The starting design was a 122-residue nanobody (VHH) modelled against a CENP-V/GFA domain-containing protein from Pseudomonadota, with all three CDRs resting on the target's strands and neighbouring loops.

Target: MEYKGSCHCGKITFIAQGELTEALSCNCSICQKKGSLLWFLPKSEVEITVEEDAQATYQFNKHVIEHHFCKDCGIHPYAIGTDPKGISICAINVRCIDNLDLESIKINHFDGRSV

Starting design: EVQLVESGGGLVQPGGSLRLSCAASGFTLQYYFMSWVRQAPGKGLEWIGRILTSGSLVYNPSLKSLVTISRDNSKNTLYLQMNSLRAEDTATYYCAREYIYDGFPLGEFDIWGQGTTVTVSS

Structure prediction before any mutation:
Amino acid sequence: MEYKGSCHCGKITFIAQGELTEALSCNCSICQKKGSLLWFLPKSEVEITVEEDAQATYQFNKHVIEHHFCKDCGIHPYAIGTDPKGISICAINVRCIDNLDLESIKINHFDGRSV
Amino acid sequence: EVQLVESGGGLVQPGGSLRLSCAASGFTLQYYFMSWVRQAPGKGLEWIGRILTSGSLVYNPSLKSLVTISRDNSKNTLYLQMNSLRAEDTATYYCAREYIYDGFPLGEFDIWGQGTTVTVSS
């Protein structure tokens, strides 16, 4: 199924292909502060469009996770993690999906700080 | 205690099929990123693929046509279906739970099974 979303001002948009029945609420240091609800997909299943110069990226820790956000409206629509083999996974913030009823989605709480 | 136990390995003829199982205990498998990894005799570890918490699948591109990963949440079990097996697929097959950095699986594993051996031979 196809899901479309964006940051608040529309300068970052995405189209994601997959089945969205559950999202992850991670309590790691950055996830706790962002409040994102994450839907993980292979990066190949997500099409991301960014207006010129509208996106910034934050990285910390091992600098392998790219937390992308809109410079104009501050919304974090997605993040990209790439393993040492070059395989990339996208985490979609489901709060950014257009017309999504969040109450229809099971929220799984994950302890991302135990490591 | 947290455990992963693989089963279903054995001797299979070239061109055959085999389904491996990985039973998880001590944690809920569907809330973690899980991988299959294999090691042929005398070789290094080769990553086969992972299942994401969403149920979406990511495969090693060189193995994508040979394998299918699935999960049965009611049995807390991960599966690897292998088809059209060749002699070079002879290996010990492991399931592994991915270590998570800030919500993401970055290719490191904190829990491993003991492995199940697949031999492809006439």

Numbering runs sequentially along each chain, without an antibody scheme. In CDR3, binder Phe104 lay in a hydrophobic patch formed by target Phe40, Ile65, Ala79, Ile80, Gly81, Ile89 and Ala91. Binder Phe33 and Leu52 also met target Phe40, and binder Arg50 formed a salt bridge with target Asp83. All structures and outcomes here were computed, and none was confirmed by experiment.

Design 1 combined Ser54→Lys and Asp102→Met. In CDR2, Ser54 had hydrogen-bonded to the backbone of target Phe40, while Asp102 in CDR3 had touched target Phe60. The predicted outcome was a large loss of binding. No reliable pose emerged, so contacts could not explain it, although a long lysine may be a poor substitute for a serine held close to a backbone. The starting design remained the current lead.

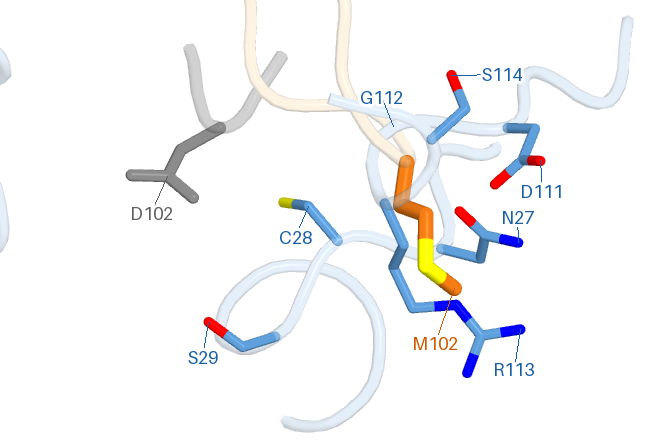
Asp102→Met, laid onto the earlier pose near target Cys28, Ser29 and Arg113, with the old side chain gray, the new one orange and target residues blue. Dashes in these pictures mark polar contacts in a single prediction; the description keeps to bonds found in a majority of the models.

Design 2 made the CDR1 edit Tyr31→His, where the tyrosine had hydrogen-bonded to target Lys106 and rested on Asn108. The edit seemed inconsequential for predicted binding and was not kept. Histidine retained the Asn108 contact without the hydrogen bond, suggesting that this bond contributed little.

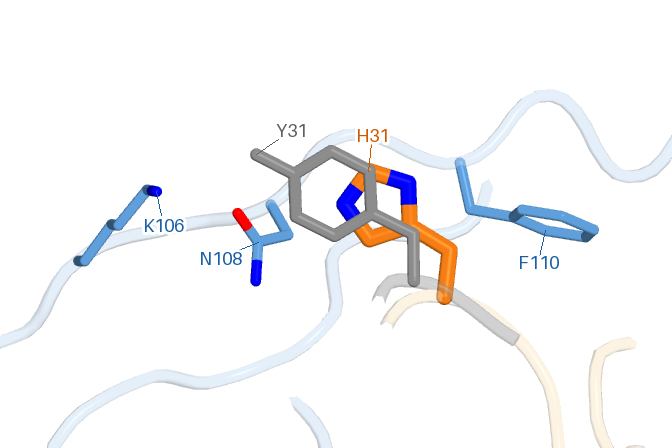
Tyr31→His beside target Lys106, Asn108 and Phe110.

Design 3 changed the same tyrosine, Tyr31→Met, together with Tyr101→Asp in CDR3. Tyr101 had leaned on and hydrogen-bonded to target Lys62. Affinity was expected to increase, and this became the current lead. Met31 reached target Phe110 as well as Asn108, and Asp101 hydrogen-bonded to target Asn61. Flexible, nonpolar methionine may suit the Phe110 ring, but neither edit was tested alone.

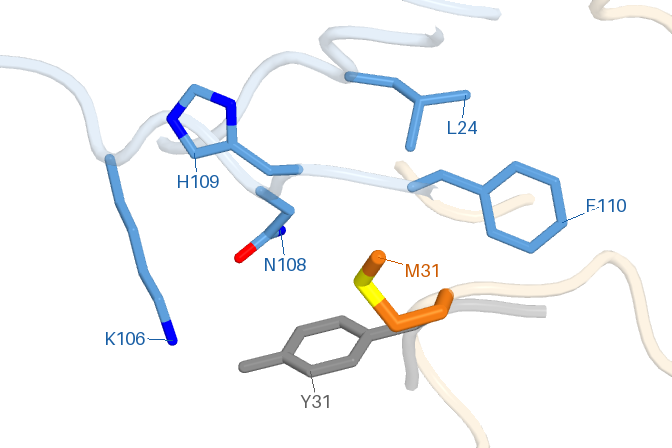
Tyr31→Met among target Leu24, Asn108 and Phe110.

Design 4 paired Ser56→Tyr, at a CDR2 contact with target Pro42, and Phe104→Tyr, in the hydrophobic patch. The computed binding outlook was neutral, and the current lead stood. Tyr56 hydrogen-bonded to the target backbone at Gly18 and Gln17, while Tyr104 shifted toward target Cys31 and Leu38 and bonded to Lys34. Losing contact with target Ile80, Gly81 and Ile89 may have offset these additions.

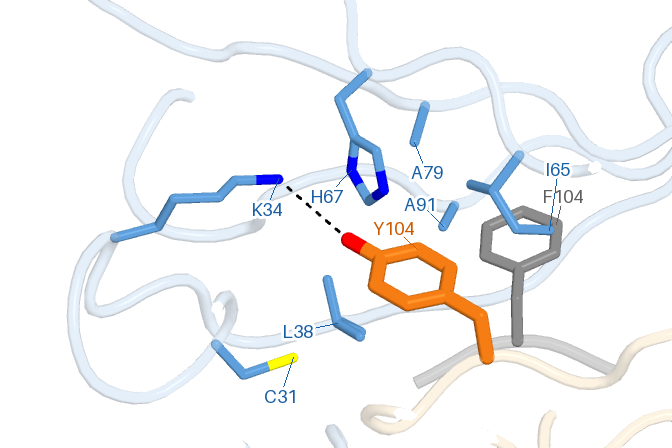
Phe104→Tyr with target Lys34, Leu38, Ile65 and His67.

Design 5 carried Asp101→Tyr and Gly103→Val. Asp101 had bonded to target Asn61, and Gly103 had only grazed target Cys26, Cys28, Cys31, Leu38 and Phe40. The outcome was a predicted gain in binding, and both edits entered the current lead. Val103 settled against all of those residues except Cys28, Tyr101 returned to target Lys62, and binder Asp102 gained a hydrogen bond to target His67. Valine plausibly filled nonpolar space that glycine had left empty, though its share was not isolated.

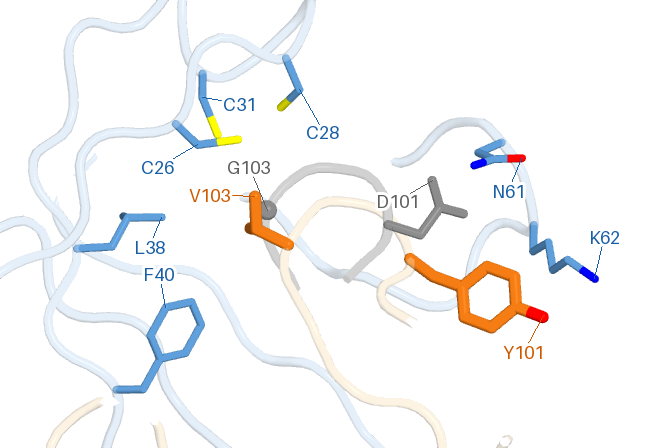
Gly103→Val and Asp101→Tyr near target Cys26, Leu38, Phe40 and Lys62.

Design 6 tried Met31→Tyr and Asp102→Tyr. Met31 had touched target Asn108 and Phe110, and Asp102 had met target Phe60, Ile65 and His67. In the current lead, the pair appeared to make no real difference to modelled binding and was left out. Tyr31 kept only Asn108, while Tyr102 lay against target Cys28 and Phe60 without the His67 bond. New contacts from binder Tyr101 to target Val64 and Ile65 may have compensated.

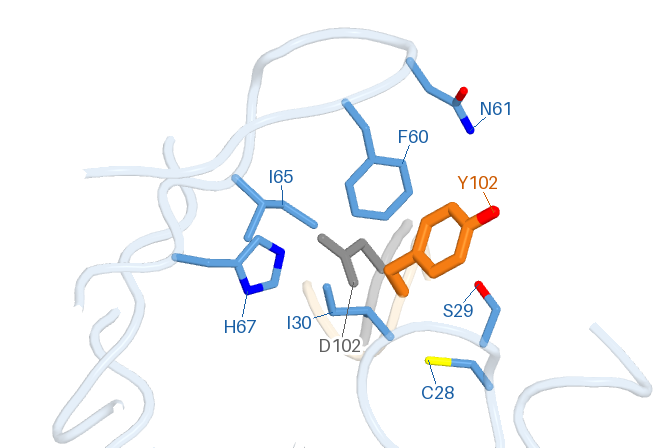
Asp102→Tyr beside target Cys28, Phe60 and His67.

Design 7 made the single edit Phe104→Arg, replacing the ring in the hydrophobic patch. Affinity was predicted to rise, making this the current lead. Arginine itself found no stable partner, but the pose shifted: binder Tyr101 reached target Phe40, binder Ile100 reached target Leu24, and binder Val58 reached target Ile87. Because a charge is costly to bury, the edit probably helped indirectly, by leaving the patch and letting the binder settle differently.

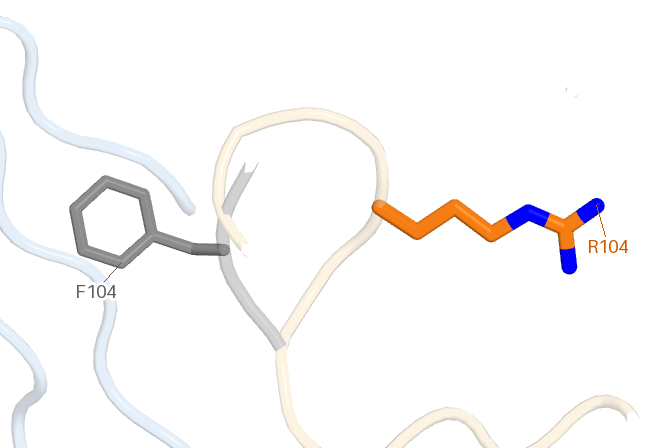
Phe104→Arg, with the old binder laid onto the new pose and no target residue near enough to draw.

Design 8 combined Asp102→Tyr and Leu106→Gly in CDR3. Asp102 had bonded to target His67, and Leu106 had by now come to lie across target Gly81, Thr82, Asp83 and Ile89. The predicted binding outlook was negative, and both edits were dropped. Tyr102 met target Cys31, Leu38, Ile65 and His67 and bonded to Lys34, but Gly106 scarcely reached the target. The new ring apparently could not make up for the lost leucine packing and His67 bond.

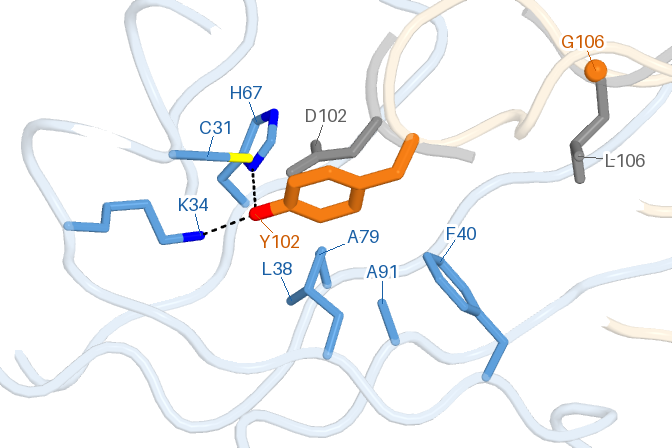
Asp102→Tyr and Leu106→Gly, with target Cys31, Lys34, Leu38 and His67.

Design 9 brought Tyr99→Asn and Leu106→Arg. Tyr99 in CDR3 had rested on target Val115, and Leu106 on the surface around target Gly81 and Ile89. The computed outcome was a large loss of binding, so the current lead stood. Neither new residue made firm contact, and binder Asp102 lost its bond to target His67. Exchanging both packing side chains for polar ones probably loosened the loop.

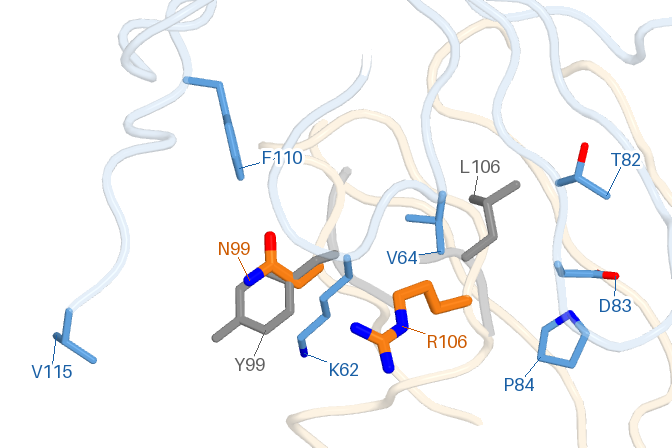
Leu106→Arg and Tyr99→Asn near target Asp83, Pro84 and Val115.

Design 10 introduced Ile100→Met and Gly107→Trp, both in CDR3. Ile100 had touched target Leu24, Phe40 and Phe110, while Gly107 had just brushed target Pro84. The pair seemed unfavorable to predicted binding and was not kept. Met100 entered the hydrophobic patch, and Trp107 pressed on target Asp83 and Pro84, hydrogen-bonding to the former. Binder Trp47 lost target Lys85, hinting that the added bulk disturbed the fit along this target loop.

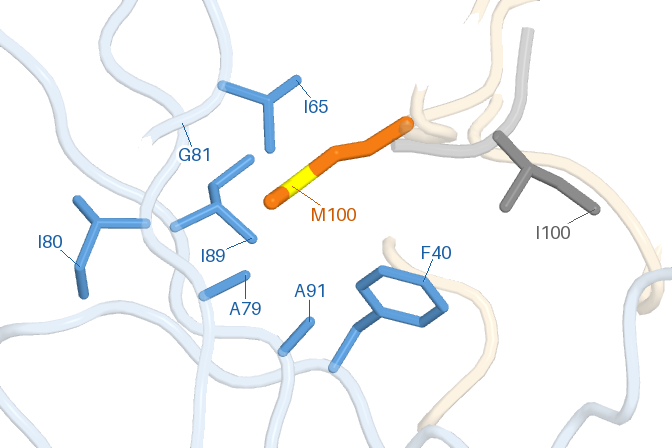
Ile100→Met with target Phe40, Ile65, Ile80 and Ile89.

Design 11 paired Ile100→Met with Gln30→Arg instead. Ile100 had the contacts just described, and Gln30 in CDR1 had hydrogen-bonded to target Glu22. Affinity was expected to increase, and this became the current lead. Arg30 formed a salt bridge with Glu22, despite the like charge of target Lys106 nearby. Met100 again occupied the patch, and binder Tyr101 moved to target Cys28 and the backbone of Gly112. Either edit may have helped, but the contrast with design 10 suggested that the accompanying change mattered.

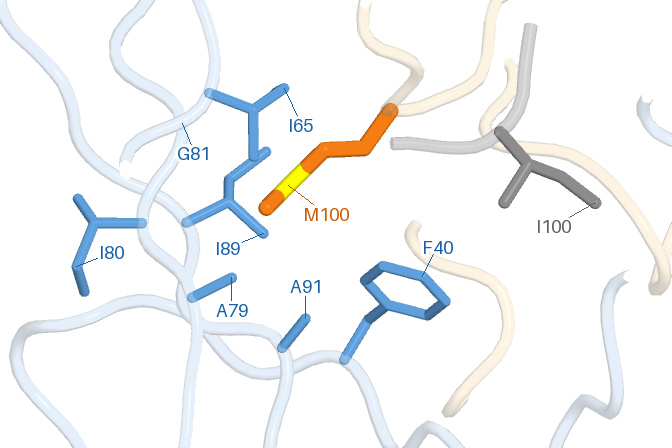
Ile100→Met among target Phe40, Ile65, Gly81 and Ile89.

Design 12 tested Arg30→Lys, at the bridge to target Glu22, and Tyr32→Thr, at a CDR1 contact with target Phe110. The modelled binding outlook was neutral, and neither edit was adopted. Lysine preserved the salt bridge, while threonine hardly reached Phe110. Either positive side chain seemed to serve at position 30, and the ring at 32 seemed dispensable.

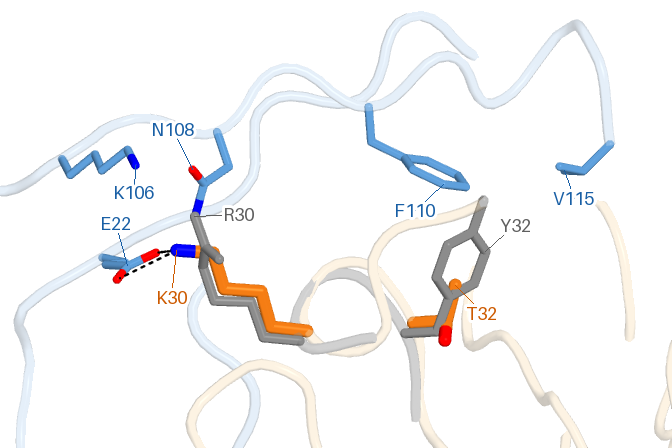
Arg30→Lys and Tyr32→Thr near target Glu22, Lys106 and Phe110.

Design 13 combined Tyr99→Glu and Gly107→Lys. Tyr99 had lain against target Phe110 and Val115, with Gly107 at the edge of target Pro84. The predicted outcome was a large loss of binding, and the pair was discarded. The pose was too uncertain to interpret, although, as in design 9, a polar replacement for Tyr99 would be a poor match for its nonpolar partners.

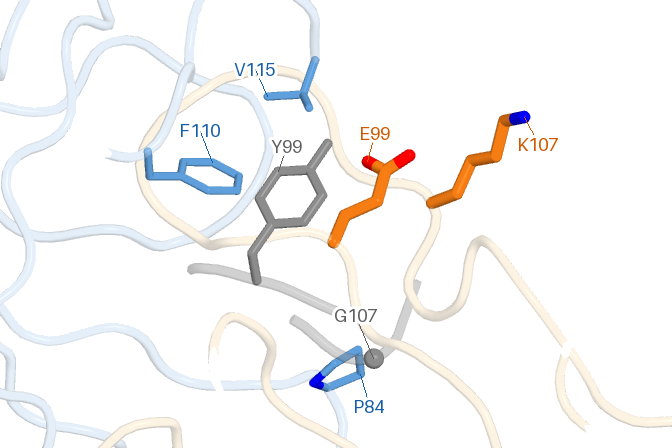
Tyr99→Glu and Gly107→Lys with target Pro84, Phe110 and Val115.

Design 14 made Ser56→Val, next to target Pro42, and Gly107→Met, near target Pro84. Placed in the current lead, these appeared to weaken computed binding and were left out. Val56 still met Pro42, and Met107 spread over target Asp83, Pro84 and Lys85, but binder Tyr101 lost target Cys28 and Gly112. As with tryptophan, a side chain at 107 may have gained local contacts at the expense of the loop's shape.

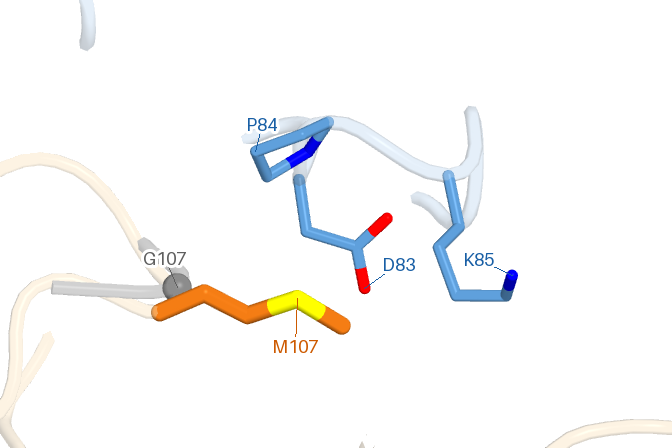
Gly107→Met beside target Asp83, Pro84 and Lys85.

Design 15 carried Val103→Ile and Leu106→Ile. In the current lead, Val103 touched target Asn61, and Leu106 covered target Gly81, Thr82, Asp83 and Ile89. Affinity was predicted to decrease, and the edits were dropped. Ile103 kept its partner and Ile106 lost only Thr82, so the contacts explained little. Isoleucine's branch near the backbone may fit less well at 106.

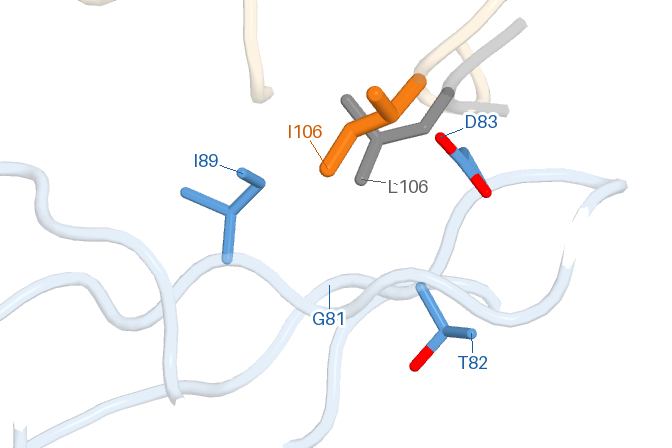
Leu106→Ile against target Gly81, Thr82, Asp83 and Ile89.

Design 16 tried Met31→Gly and Ser54→Gly. Met31 had touched target Leu24, Asn108 and Phe110, and Ser54 had bonded to the backbone of target Phe40. The computed binding outlook was negative, so the current lead stood. Both glycines made only faint contact, and binder Leu52 and Ser56 came away from target Pro42. Lost packing, the missing hydrogen bond and greater flexibility could each have contributed.

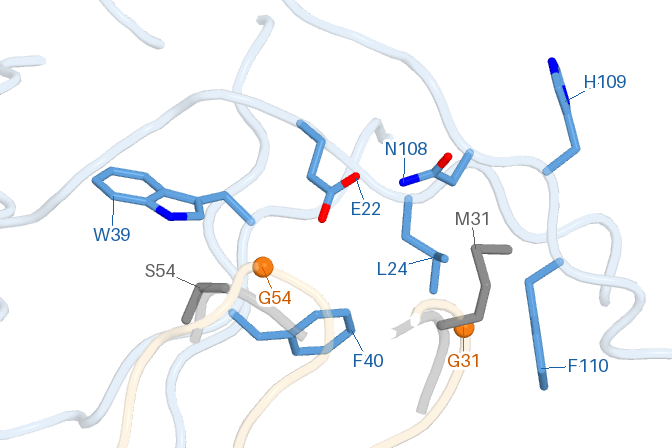
Met31→Gly and Ser54→Gly near target Leu24, Phe40 and Phe110.

Design 17 paired Asp102→Ile with Leu106→Lys. Asp102 had met target Phe60 and Ile65 and bonded to His67, while Leu106 had sat by target Gly81 and Ile89. The outcome was a predicted loss of binding, and neither edit was kept. The pose shifted, taking Ile102 to target Phe40, Ile80 and Gly81 and Lys106 to target Val115. The new hydrophobic residue may have competed for the patch with binder Met100, which lost target Ile65.

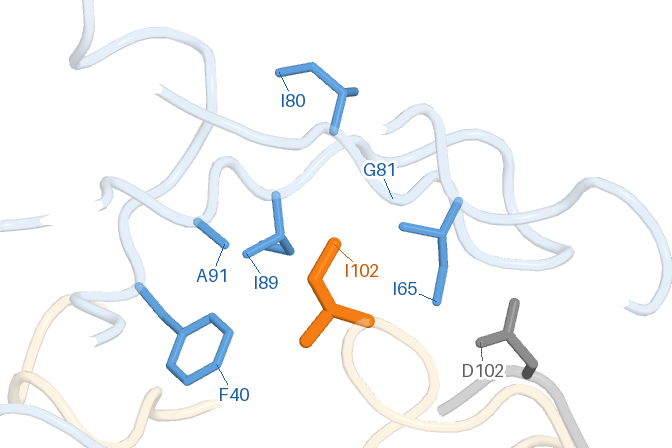
Asp102→Ile near target Phe40, Ile80 and Gly81, with the old binder laid onto the new pose.

Design 18 made the single edit Arg104→Met, where arginine had only skimmed target Val64. It seemed strongly unfavorable to predicted binding and was rejected. Met104 took the site once held by Phe104, and binder Met100 lost target Phe40 and Ile65. Phenylalanine, tyrosine and methionine at 104 had all entered the patch, so arginine's value probably lay in staying out of it.

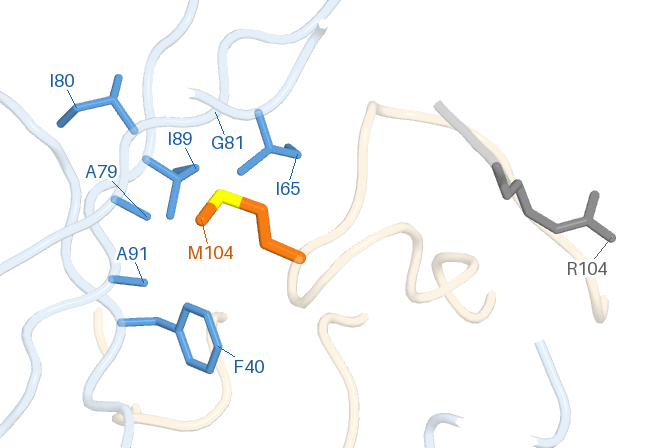
Arg104→Met near target Phe40, Ile65 and Ile89, with the old binder laid onto the new pose.

Design 19 tested Tyr59→Phe in CDR2, where tyrosine had made only glancing contact with target Ile87. Affinity was expected to stay put, and the edit was not adopted. Phenylalanine remained just as peripheral, suggesting that the hydroxyl did little at the interface.

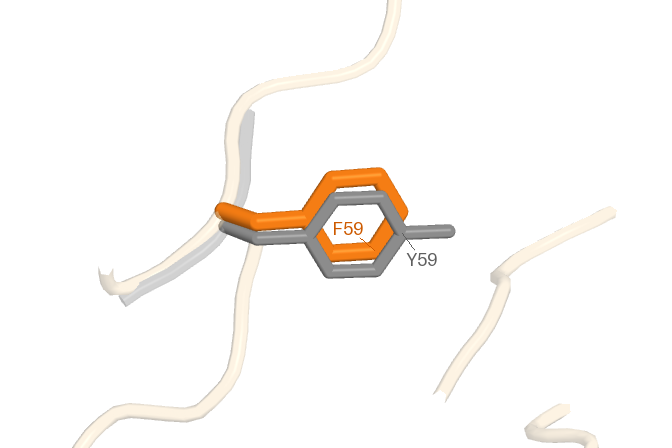
Tyr59→Phe, with no target residue near enough to draw.

Design 11 was the best of the series, with predicted binding far better than that of the start. It carried Gln30→Arg, Tyr31→Met, Ile100→Met, Gly103→Val and Phe104→Arg, and its interface was modelled with confidence.

Final design: EVQLVESGGGLVQPGGSLRLSCAASGFTLRMYFMSWVRQAPGKGLEWIGRILTSGSLVYNPSLKSLVTISRDNSKNTLYLQMNSLRAEDTATYYCAREYMYDVRPLGEFDIWGQGTTVTVSS

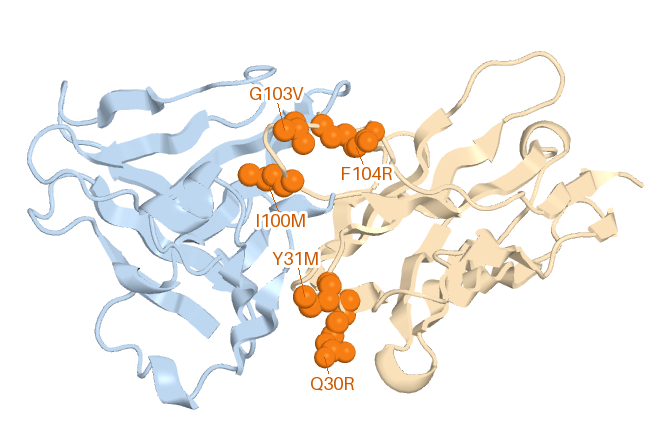
The final complex, with the target pale blue, the binder pale orange and side chains that differ from the start as orange spheres.

Overall, the predictions favored covering the target's Phe40, Ile65 and Ile89 patch with nonpolar side chains: binder Met100 within it, and Phe33, Leu52 and Leu106 around it. They favored arginine at binder position 104, clear of the patch, and Tyr99 against target Phe110 and Val115. At the rim, the preferred arrangement had a positive residue at binder position 30 facing target Glu22, binder Arg50 paired with target Asp83, and short polar residues at binder positions 54 and 102 bonding to the target's Phe40 backbone and His67. The clearest thing to avoid was a hydrophobic residue at 104 competing with Met100. Designs that replaced binder Ser54, Tyr99, Leu106 or Gly107 were also consistently predicted to bind less well, although each of those edits came with a second change.